Interviewer: The target is a DUF6869 domain-containing protein from Piscinibacter sp.: MKYHERLEQAGDLTGSTNVADEYLWAIERLDDVVTKYPEDGWRLVMELFMLARSDYQLACLASGALEDLLARHGRDLIDRVEQTASMNARFRETLAAVWQNAIADDVWASIKRVVGSPGAA

The starting binder is a nanobody: EVQLVESGGGLVQPGGSLRLSCTASGMSSIILGMGWYRQAPGNQRELAATINILGRTNYADSVKGRFTISRDKNTVYLQMNSLKPEDTAVYYCHLRSLGRGATTEEYWGQGTQVTVSS

Backbone model:
């Protein structure tokens, strides 16, 4: 897989700044998978979420592959999204950076509830 | 604090072009995206074009193929070609940023008038 090869190359080349560039590249290359294959898409998005080392990387994940996954397959995945967000504050923060764009209104309403629920004011 | 300064609006004939720009200053957090929304008199504000942190764009159907959004650091541009009277509106710069403590924040410019009239 091209993403795996790019991530390995970043780790071999230099320090943390090159790793960040490869993370962004991986997010962009993930779009085909998240569009076509919701189960693989969810798994890979969660793997990138766990690998992220900065708020910038998570903002990029939210704006790319995570948004696309929710736009294409949000109804199939919303229960998992809600469960993960309830157990992981970092994931809830990442979800907060997602724009609606093509995300269906019902899925978006559920996302807004989950993002707003931990602070209950 | 964060401020958005728009420029480039004005009066133009149908078929003409305008280029809007908006510069964000006072930023201390990650910009998730920037864009342009517009509001004609008596209507609700609506999306015209956005560009996110990855450079991905989203356009209203009514402007696709005629408007092009781009971003250079803290400045967003909207190239508006083949303008129509229906494009007449106040255009507002919009910025969405990562906030403190797992929040996001939105900022709006004061708006710039675009008038397309013969």
């Amino acid at each position: 897989m091209k993403y795996h090869e790019r991530l390995e190359q970043a780790g071999d080349l230099t320090g943390s700044t090159n790793v960040a560039d490869e993370y962004l590249w991986a997010i962009e290359r993930l779009d085909d998978v998240v569009t076509k294959y919701p189960e693989d898409g969810w798994r890979l998005v969660m793997e990138l979420f766990m690998l992220a080392r900065s708020d910038y990387q998570l903002a990029c994940l939210a704006s790319g592959a995570l948004e696309d996954l929710l736009a294409r397959h949000g109804r199939d995945l919303i229960d998992r999204v809600e469960q993960t967000a309830s157990m992981n504050a970092r994931f809830r923060e990442t979800l907060a950076a997602v724009w609606q764009n093509a995300i269906a209104d019902d899925v978006w309403a559920s996302i807004k509830r989950v993002v707003g629920s931990p602070g209950a004011a | 604090e964060v401020q958005l300064v728009e420029s480039g609006g004005g009066l133009v004939q149908p078929g003409g072009s305008l280029r809007l720009s908006c510069t964000a200053s006072g930023m201390s957090s990650i910009i998730l995206g920037m864009g342009w929304y517009r509001q004609a008199p008596g209507n609700q504000r609506e999306l015209a074009a956005t560009i996110n942190i990855l450079g991905r764009t989203n356009y209203a159907d009514s402007v696709k193929g005629r408007f092009t959004i781009s971003r250079d650091k803290n400045t967003v541009y909207l190239q508006m070609n083949s303008l129509k009277p229906e494009d007449t509106a106040v255009y507002y710069c919009h910025l969405r940023s990562l906030g403190r403590g797992a929040t996001t924040e939105e900022y709006w410019g004061q708006g710039t008038q675009v008038t397309v009239s013969s």

Where do they meet?

Designer: On a mostly helical site. The nanobody's CDR1 and CDR2 loops cover target Tyr56, Ala59 and Cys60, CDR2 also reaches target Asp68 and Asn101, and CDR3 lies along target Glu93, Ala96 and Trp99. Numbering is sequential along each chain, with no antibody scheme, and residues are the binder's unless labelled as the target's. All structures and effects on binding here are computed estimates, untested by experiment.

Interviewer: With the starting design as the baseline, what do Leu32 to Phe and Arg96 to Leu do?

Designer: Leu32 in CDR1 rests on target Ala97. Arg96 in CDR3 lies against target Trp99 and hydrogen-bonds to the backbone of target Ala96 and Val98. The mutant ranks far worse, with no reliable binding pose. Leucine's side chain cannot donate hydrogen bonds, though the bulkier phenylalanine may also contribute.

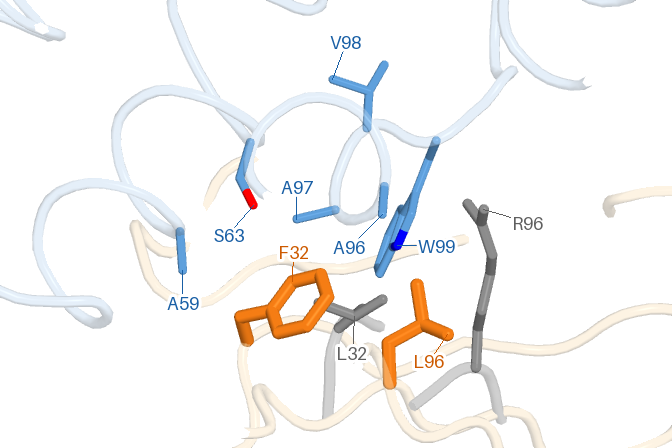
Leu32 to Phe and Arg96 to Leu near target Ala97 and Trp99, with old side chains gray, new ones orange and target residues blue. Here and below, any dashes link polar atoms that lie close in one sampled model; the text counts only contacts that most of the models share.

Interviewer: What about Ile53 to Thr, Arg56 to Tyr and Leu98 to Ile?

Designer: In CDR2, Ile53 covers target Tyr56, Ala59 and Cys60, and Arg56 forms a salt bridge with target Asp68. Leu98 in CDR3 grazes target Asp55. Predicted binding is much weaker, and the new contacts are uncertain. Losing both nonpolar surface and a charge pair is a plausible cause.

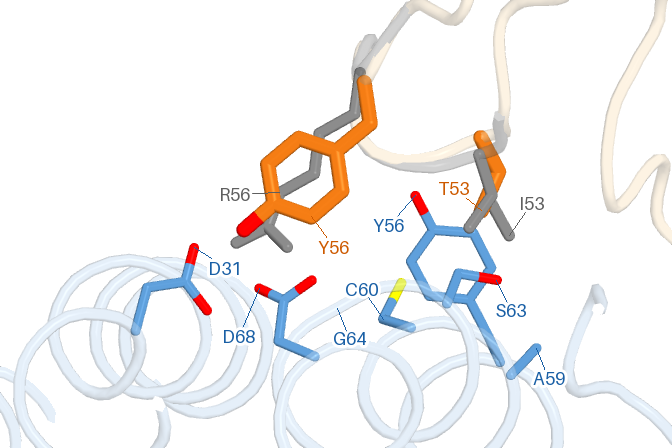
Arg56 to Tyr and Ile53 to Thr, overlaid on the baseline pose near target Tyr56, Cys60 and Asp68.

Interviewer: And Ile30 to Lys, Gly33 to Tyr and Leu98 to Tyr?

Designer: In CDR1, Ile30 sits against target Asp55 and Tyr56, and Gly33 just brushes target Trp99. Leu98 skims target Asp55. The predicted effect is negative, with no dependable placement. Two added rings may crowd the interface, or lysine may replace isoleucine's compact packing poorly.

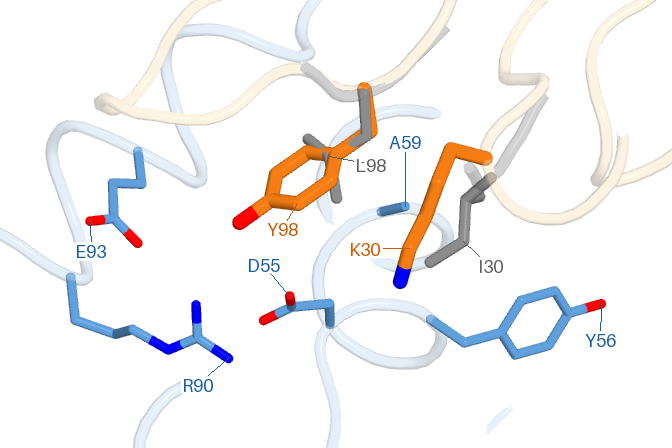
Ile30 to Lys and Leu98 to Tyr, overlaid on the baseline pose near target Asp55 and Tyr56.

Interviewer: How do Ile30 to Leu, Asn58 to Asp and Thr104 to Ser fare?

Designer: Ile30 meets target Asp55 and Tyr56, Asn58 in CDR2 hydrogen-bonds to target Asn101, and Thr104 in CDR3 contacts target Ala96. The set is predicted to be very harmful and leaves the pose unresolved. Conservative substitutions may add up: leucine moves a branch, aspartate trades a hydrogen-bond donor for a charge, and serine drops a methyl group.

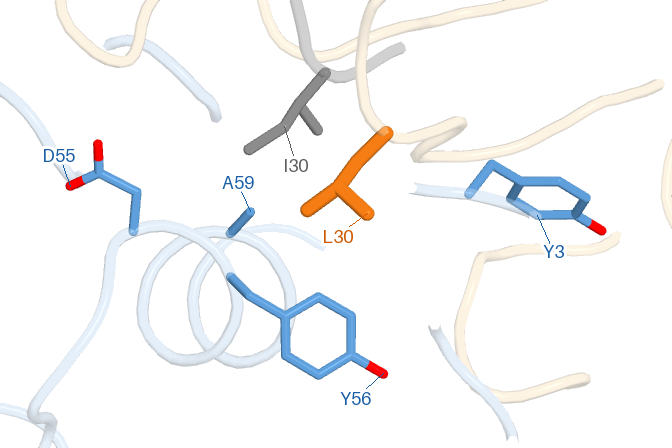
Ile30 to Leu beside target Asp55 and Tyr56.

Interviewer: What happens with Ile53 to Met and Asn58 to Lys?

Designer: Ile53 fits against target Tyr56, Ala59 and Cys60, while Asn58 bonds to target Asn101. This mutant ranks much worse and cannot be placed with confidence. Both replacements are long and flexible, which may suit these close contacts poorly.

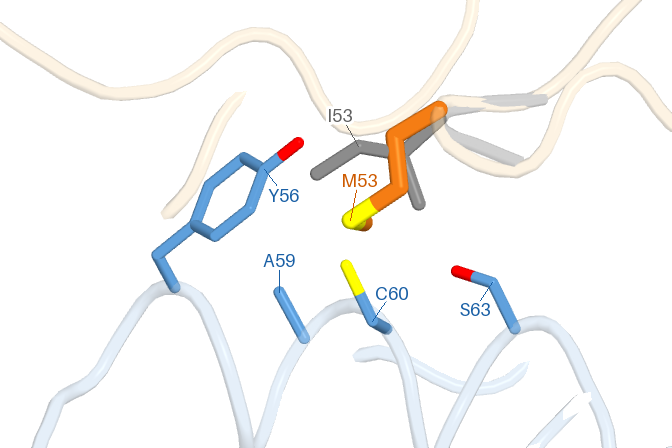
Ile53 to Met, overlaid on the baseline pose near target Tyr56, Ala59 and Cys60.

Interviewer: Take Thr50 to Ile, Ile51 to Ala and Arg96 to Gly.

Designer: Thr50 in CDR2 and Arg96 both touch target Trp99, and Arg96 also bonds to the nearby target backbone. Ile51 has no consistent partner on the target. The predicted effect is strongly negative, and no clear pose emerges. Glycine removes arginine's whole side chain, and shrinking Ile51 might loosen CDR2 itself.

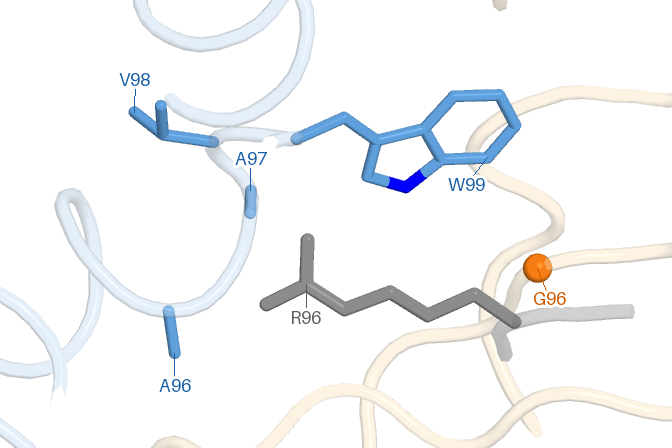
Arg96 to Gly beside target Ala96, Val98 and Trp99.

Interviewer: What of Ile30 to Leu, Leu32 to Tyr and Arg56 to Ile?

Designer: The two CDR1 residues cover target Asp55, Tyr56 and Ala97, and Arg56 pairs with target Asp68. Predicted binding is far weaker, without a trustworthy structure. Isoleucine cannot make the salt bridge, a likely cost, although the reshaped CDR1 could matter as much.

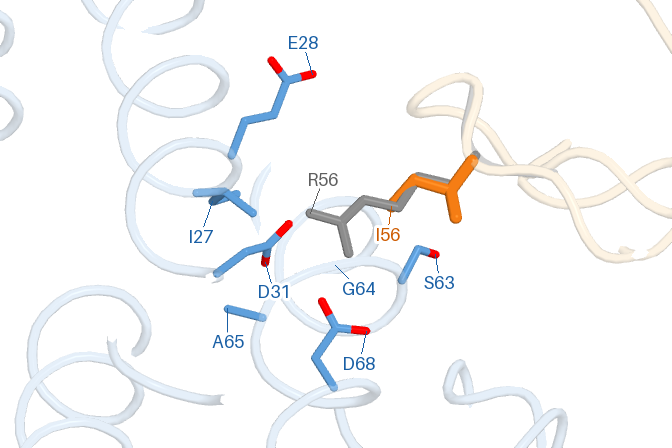
Arg56 to Ile, overlaid on the baseline pose near target Asp31 and Asp68.

Interviewer: And Ile30 to Phe with Arg96 to Val?

Designer: Ile30 leans on target Asp55 and Tyr56, and Arg96 on target Trp99 and the adjoining backbone. The pair is predicted to be harmful, with its contacts undetermined. Valine lacks arginine's reach and polar tip, and the added ring apparently does not compensate.

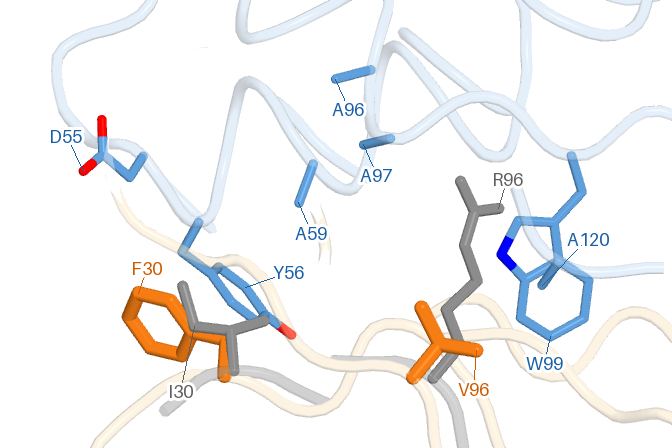
Ile30 to Phe and Arg96 to Val near target Tyr56 and Trp99.

Interviewer: How about Leu32 to Arg with Arg96 to Met?

Designer: Leu32 contacts target Ala97, beside the stretch from target Ala96 to Trp99 that Arg96 engages. The mutant ranks worse and has no settled pose. Methionine keeps some length but loses the hydrogen-bond donors, and a charge at position 32 probably suits the target's alanine poorly.

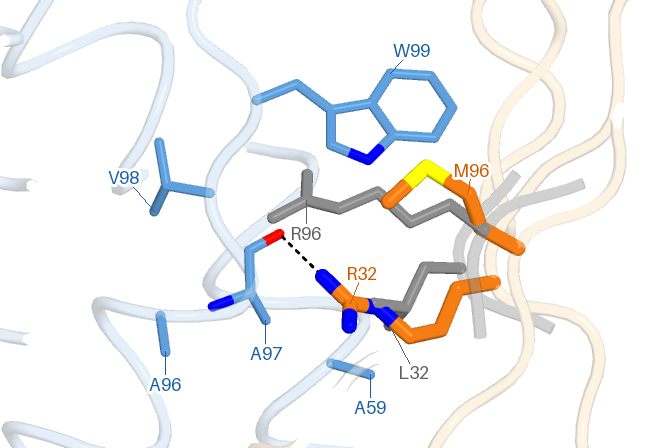
Leu32 to Arg and Arg96 to Met near target Ala97 and Trp99.

Interviewer: What comes of Ile51 to Thr, Leu54 to Glu and Asn58 to Ser?

Designer: Ile51 makes no lasting target contact, Leu54 in CDR2 lies on target Cys60, and Asn58 bonds to target Asn101. Predicted binding is much weaker, and the placement is unreliable. Burying glutamate against cysteine would be costly, and serine may be too short to keep the hydrogen bond.

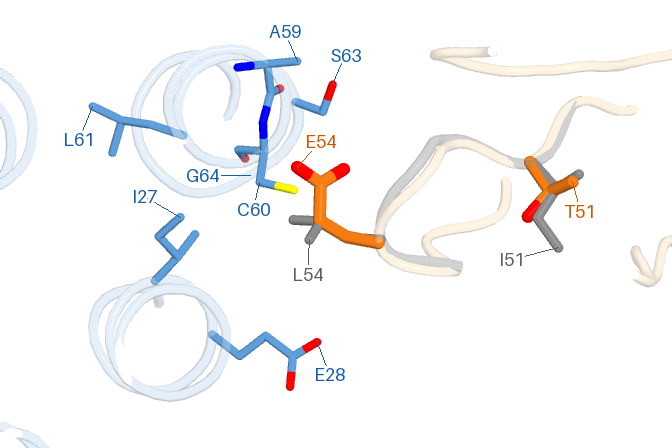
Leu54 to Glu and Ile51 to Thr, overlaid on the baseline pose near target Cys60 and Ser63.

Interviewer: Consider Leu32 to Tyr, Gly33 to Tyr and Asn58 to Thr.

Designer: Leu32 meets target Ala97, Gly33 lightly touches target Trp99, and Asn58 pairs with target Asn101. Here the predicted effect is negative. No firm pose shows why, but adjacent tyrosines may not fit, and threonine lacks asparagine's amide.

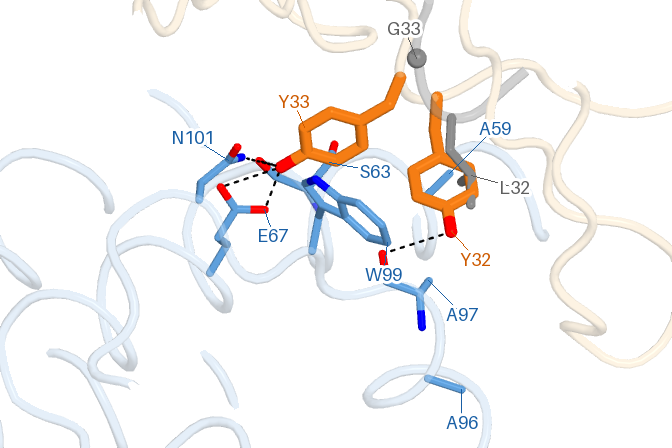
Leu32 to Tyr and Gly33 to Tyr near target Ala97 and Trp99.

Interviewer: What do Ile30 to Asn, Arg56 to Glu and Arg96 to Glu do?

Designer: Ile30 contacts target Asp55 and Tyr56, Arg56 bridges to target Asp68, and Arg96 engages target Trp99 and the neighboring backbone. This combination ranks far worse, with no convincing pose. The site carries several acidic side chains, so reversing two positive charges probably brings repulsion as well as lost bonds.

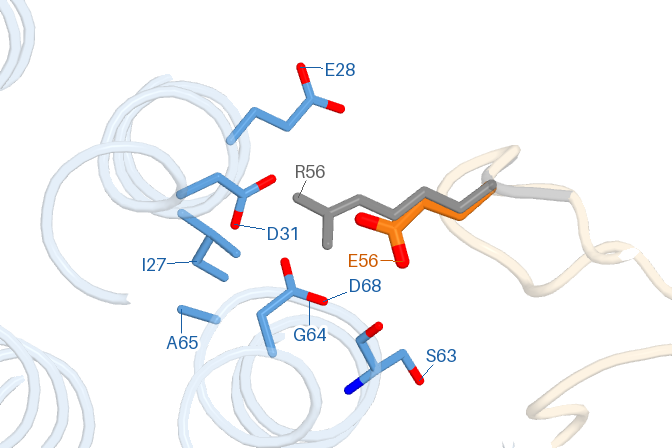
Arg56 to Glu, overlaid on the baseline pose near target Glu28, Asp31 and Asp68.

Interviewer: And Met34 to Ile, Asn52 to His and Leu54 to Tyr?

Designer: Met34 in CDR1 grazes target Trp99. Asn52 in CDR2 sits against target Ser63 and hydrogen-bonds to its backbone, while Leu54 covers target Cys60. The substitutions are predicted to be harmful together, and the bound geometry is unclear. Two rings may be hard to accommodate so close to the target helix.

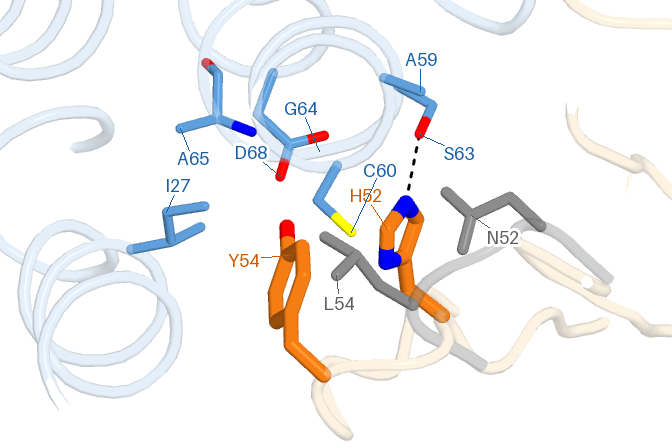
Leu54 to Tyr and Asn52 to His near target Cys60 and Ser63.

Interviewer: What about Ala102 to Gly and Thr104 to Val?

Designer: Both are in CDR3, Ala102 against target Glu93 and Thr104 against target Ala96. The mutant ranks far better and becomes the baseline. Gly102 now only brushes target Glu93, Val104 keeps the contact with target Ala96, and Arg96 loses its hydrogen bond to the backbone of target Val98. Valine has threonine's shape with a methyl replacing the hydroxyl, which probably suits a nonpolar alanine, and glycine may let the loop settle more comfortably. Neither substitution can be credited alone.

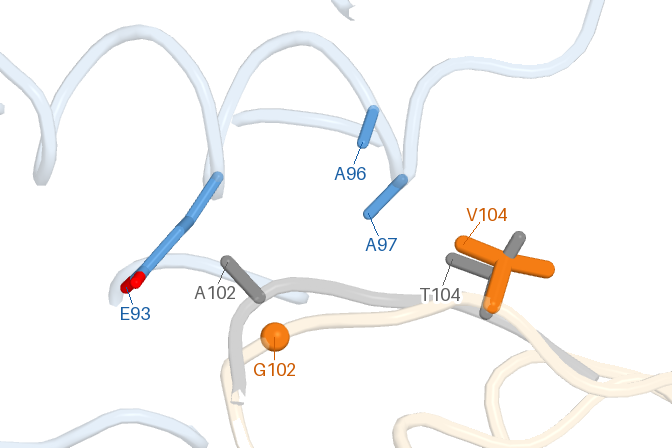
Ala102 to Gly and Thr104 to Val near target Glu93, Ala96 and Ala97.

Interviewer: From that baseline, how do Ser28 to Thr, Leu98 to Ile and Gly102 to Ala fare?

Designer: Ser28 in CDR1 has no regular target contact, Leu98 now rests on target Asp55, and Gly102 skims target Glu93. Predicted binding is far weaker, with the pose in doubt. That fits a preference for glycine at 102, but the new branching near the backbone at 28 or 98 could also be responsible.

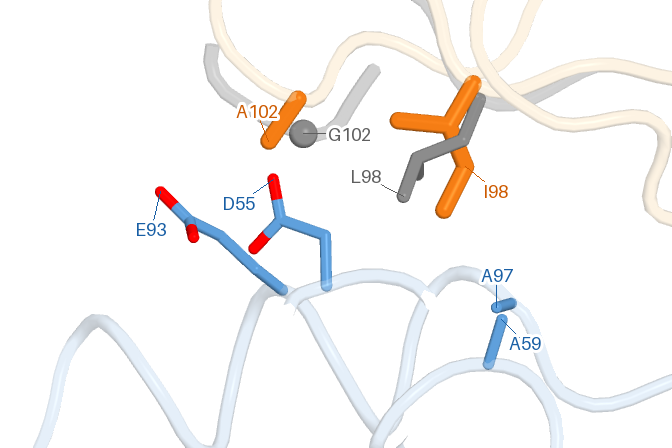
Leu98 to Ile and Gly102 to Ala, overlaid on the baseline pose near target Asp55 and Glu93.

Interviewer: And Arg100 to Ala, Glu105 to Thr and Glu106 to Asp?

Designer: None of these CDR3 residues touches the target consistently. The predicted effect is positive, so all three substitutions join the baseline. The new residues make no steady contact either, so contacts do not explain the gain. An effect on loop shape or charge distribution is possible.

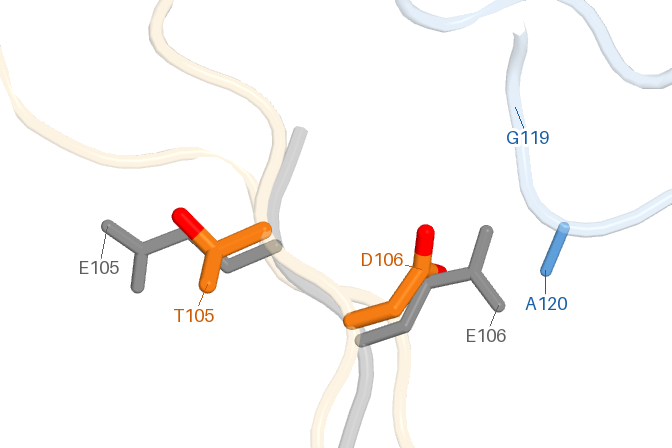
Glu106 to Asp and Glu105 to Thr with target Gly119 and Ala120.

Interviewer: What happens with Arg96 to Lys and Gly102 to Ser?

Designer: In this baseline Arg96 lies against target Trp99, and Gly102 grazes target Glu93. The mutant ranks worse. Yet Lys96 still meets target Trp99, Ser102 contacts and hydrogen-bonds to target Glu93, and Asn52 gains contact with target Trp99. Added contacts need not strengthen predicted binding. Perhaps arginine's flat guanidinium group suits the tryptophan ring better, or serine restricts the loop.

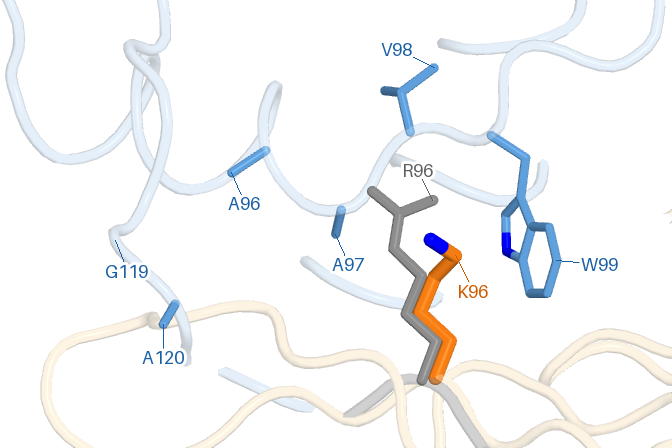
Arg96 to Lys beside target Ala96 and Trp99.

Interviewer: How about Gly33 to Leu and Gly102 to Thr?

Designer: These glycines make only glancing contact, with target Trp99 and Glu93 respectively. Replacing both is predicted to be very harmful, and no reliable pose remains. Every mutant that replaces either glycine ranks worse, suggesting a need for space or backbone freedom, although neither is ever changed alone.

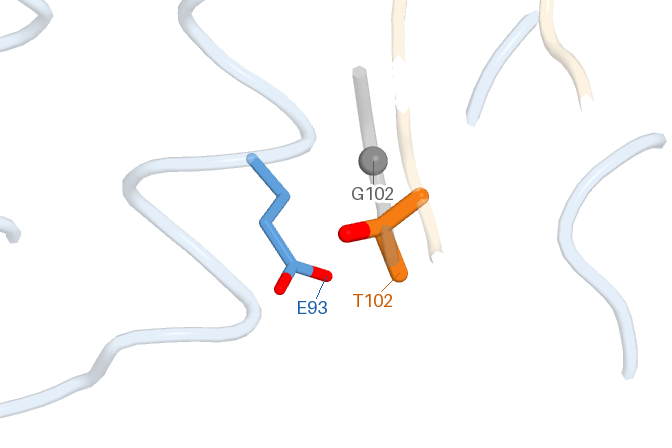
Gly102 to Thr, overlaid on the baseline pose beside target Glu93.

Interviewer: What of Ile30 to Tyr, Asn58 to Asp and Val104 to Gly?

Designer: Ile30 covers target Asp55 and Tyr56, Asn58 touches and hydrogen-bonds to target Asn101, and Val104 sits on target Ala96. The predicted effect is strongly negative, with uncertain placement. Glycine gives up valine's packing, tyrosine may be too large, and aspartate may be a poorer partner for the target's asparagine.

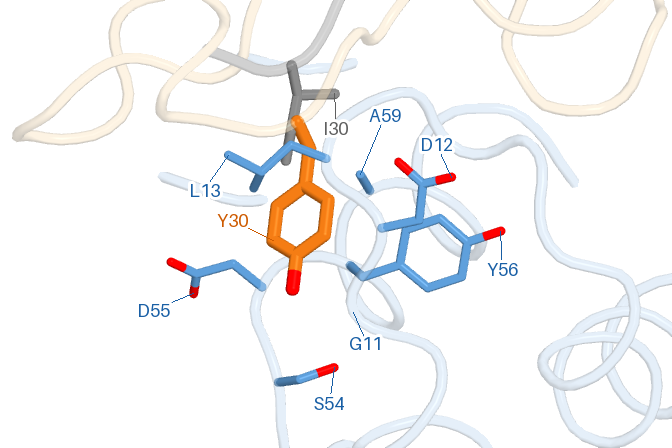
Ile30 to Tyr beside target Asp55 and Tyr56.

Interviewer: Which design is best overall?

Designer: The one carrying Arg100 to Ala, Ala102 to Gly, Thr104 to Val, Glu105 to Thr and Glu106 to Asp, all in CDR3. It ranks far better than the start, and its interface is predicted with confidence.

Its sequence is: EVQLVESGGGLVQPGGSLRLSCTASGMSSIILGMGWYRQAPGNQRELAATINILGRTNYADSVKGRFTISRDKNTVYLQMNSLKPEDTAVYYCHLRSLGAGGTVTDYWGQGTQVTVSS

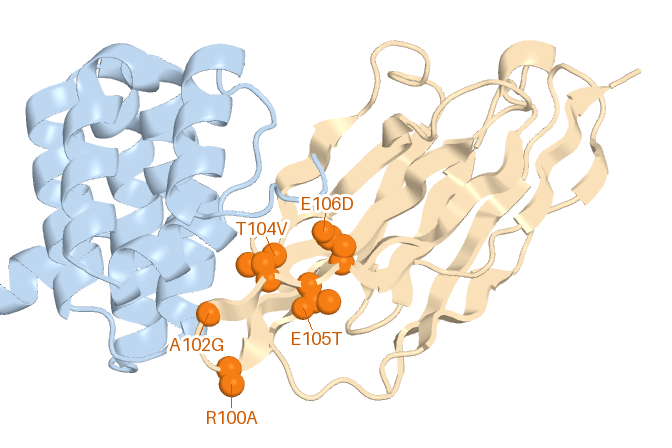
The whole final complex, with the target pale blue, the binder pale orange and side chains that differ from the start as orange spheres.

Interviewer: So what does this target want from a binder?

Designer: The predictions favor aliphatic side chains on its helices: Ile30 on target Asp55 and Tyr56, Leu32 on target Ala59 and Ala97, Ile53 on target Tyr56, Ala59 and Cys60, and Leu54 on target Cys60 and Ser63. Around these, they favor amides at 52 and 58, hydrogen-bonding to the backbone of target Ser63 and to target Asn101, and arginine at 56, forming salt bridges with target Asp31 and Asp68. His94 and Arg96 lie against target Trp99, and valine at 104, on target Ala96, is favored together with glycine at 102.

They disfavor combinations that put acids at 54, 56, 58 or 96, add rings at 30, 32 or 54, enlarge the glycines at 33 and 102, or replace Arg56 or Arg96. Because every mutant combines substitutions, these preferences for single positions are inferences. The predicted gains come from keeping CDR1 and CDR2 intact while adjusting the later part of CDR3.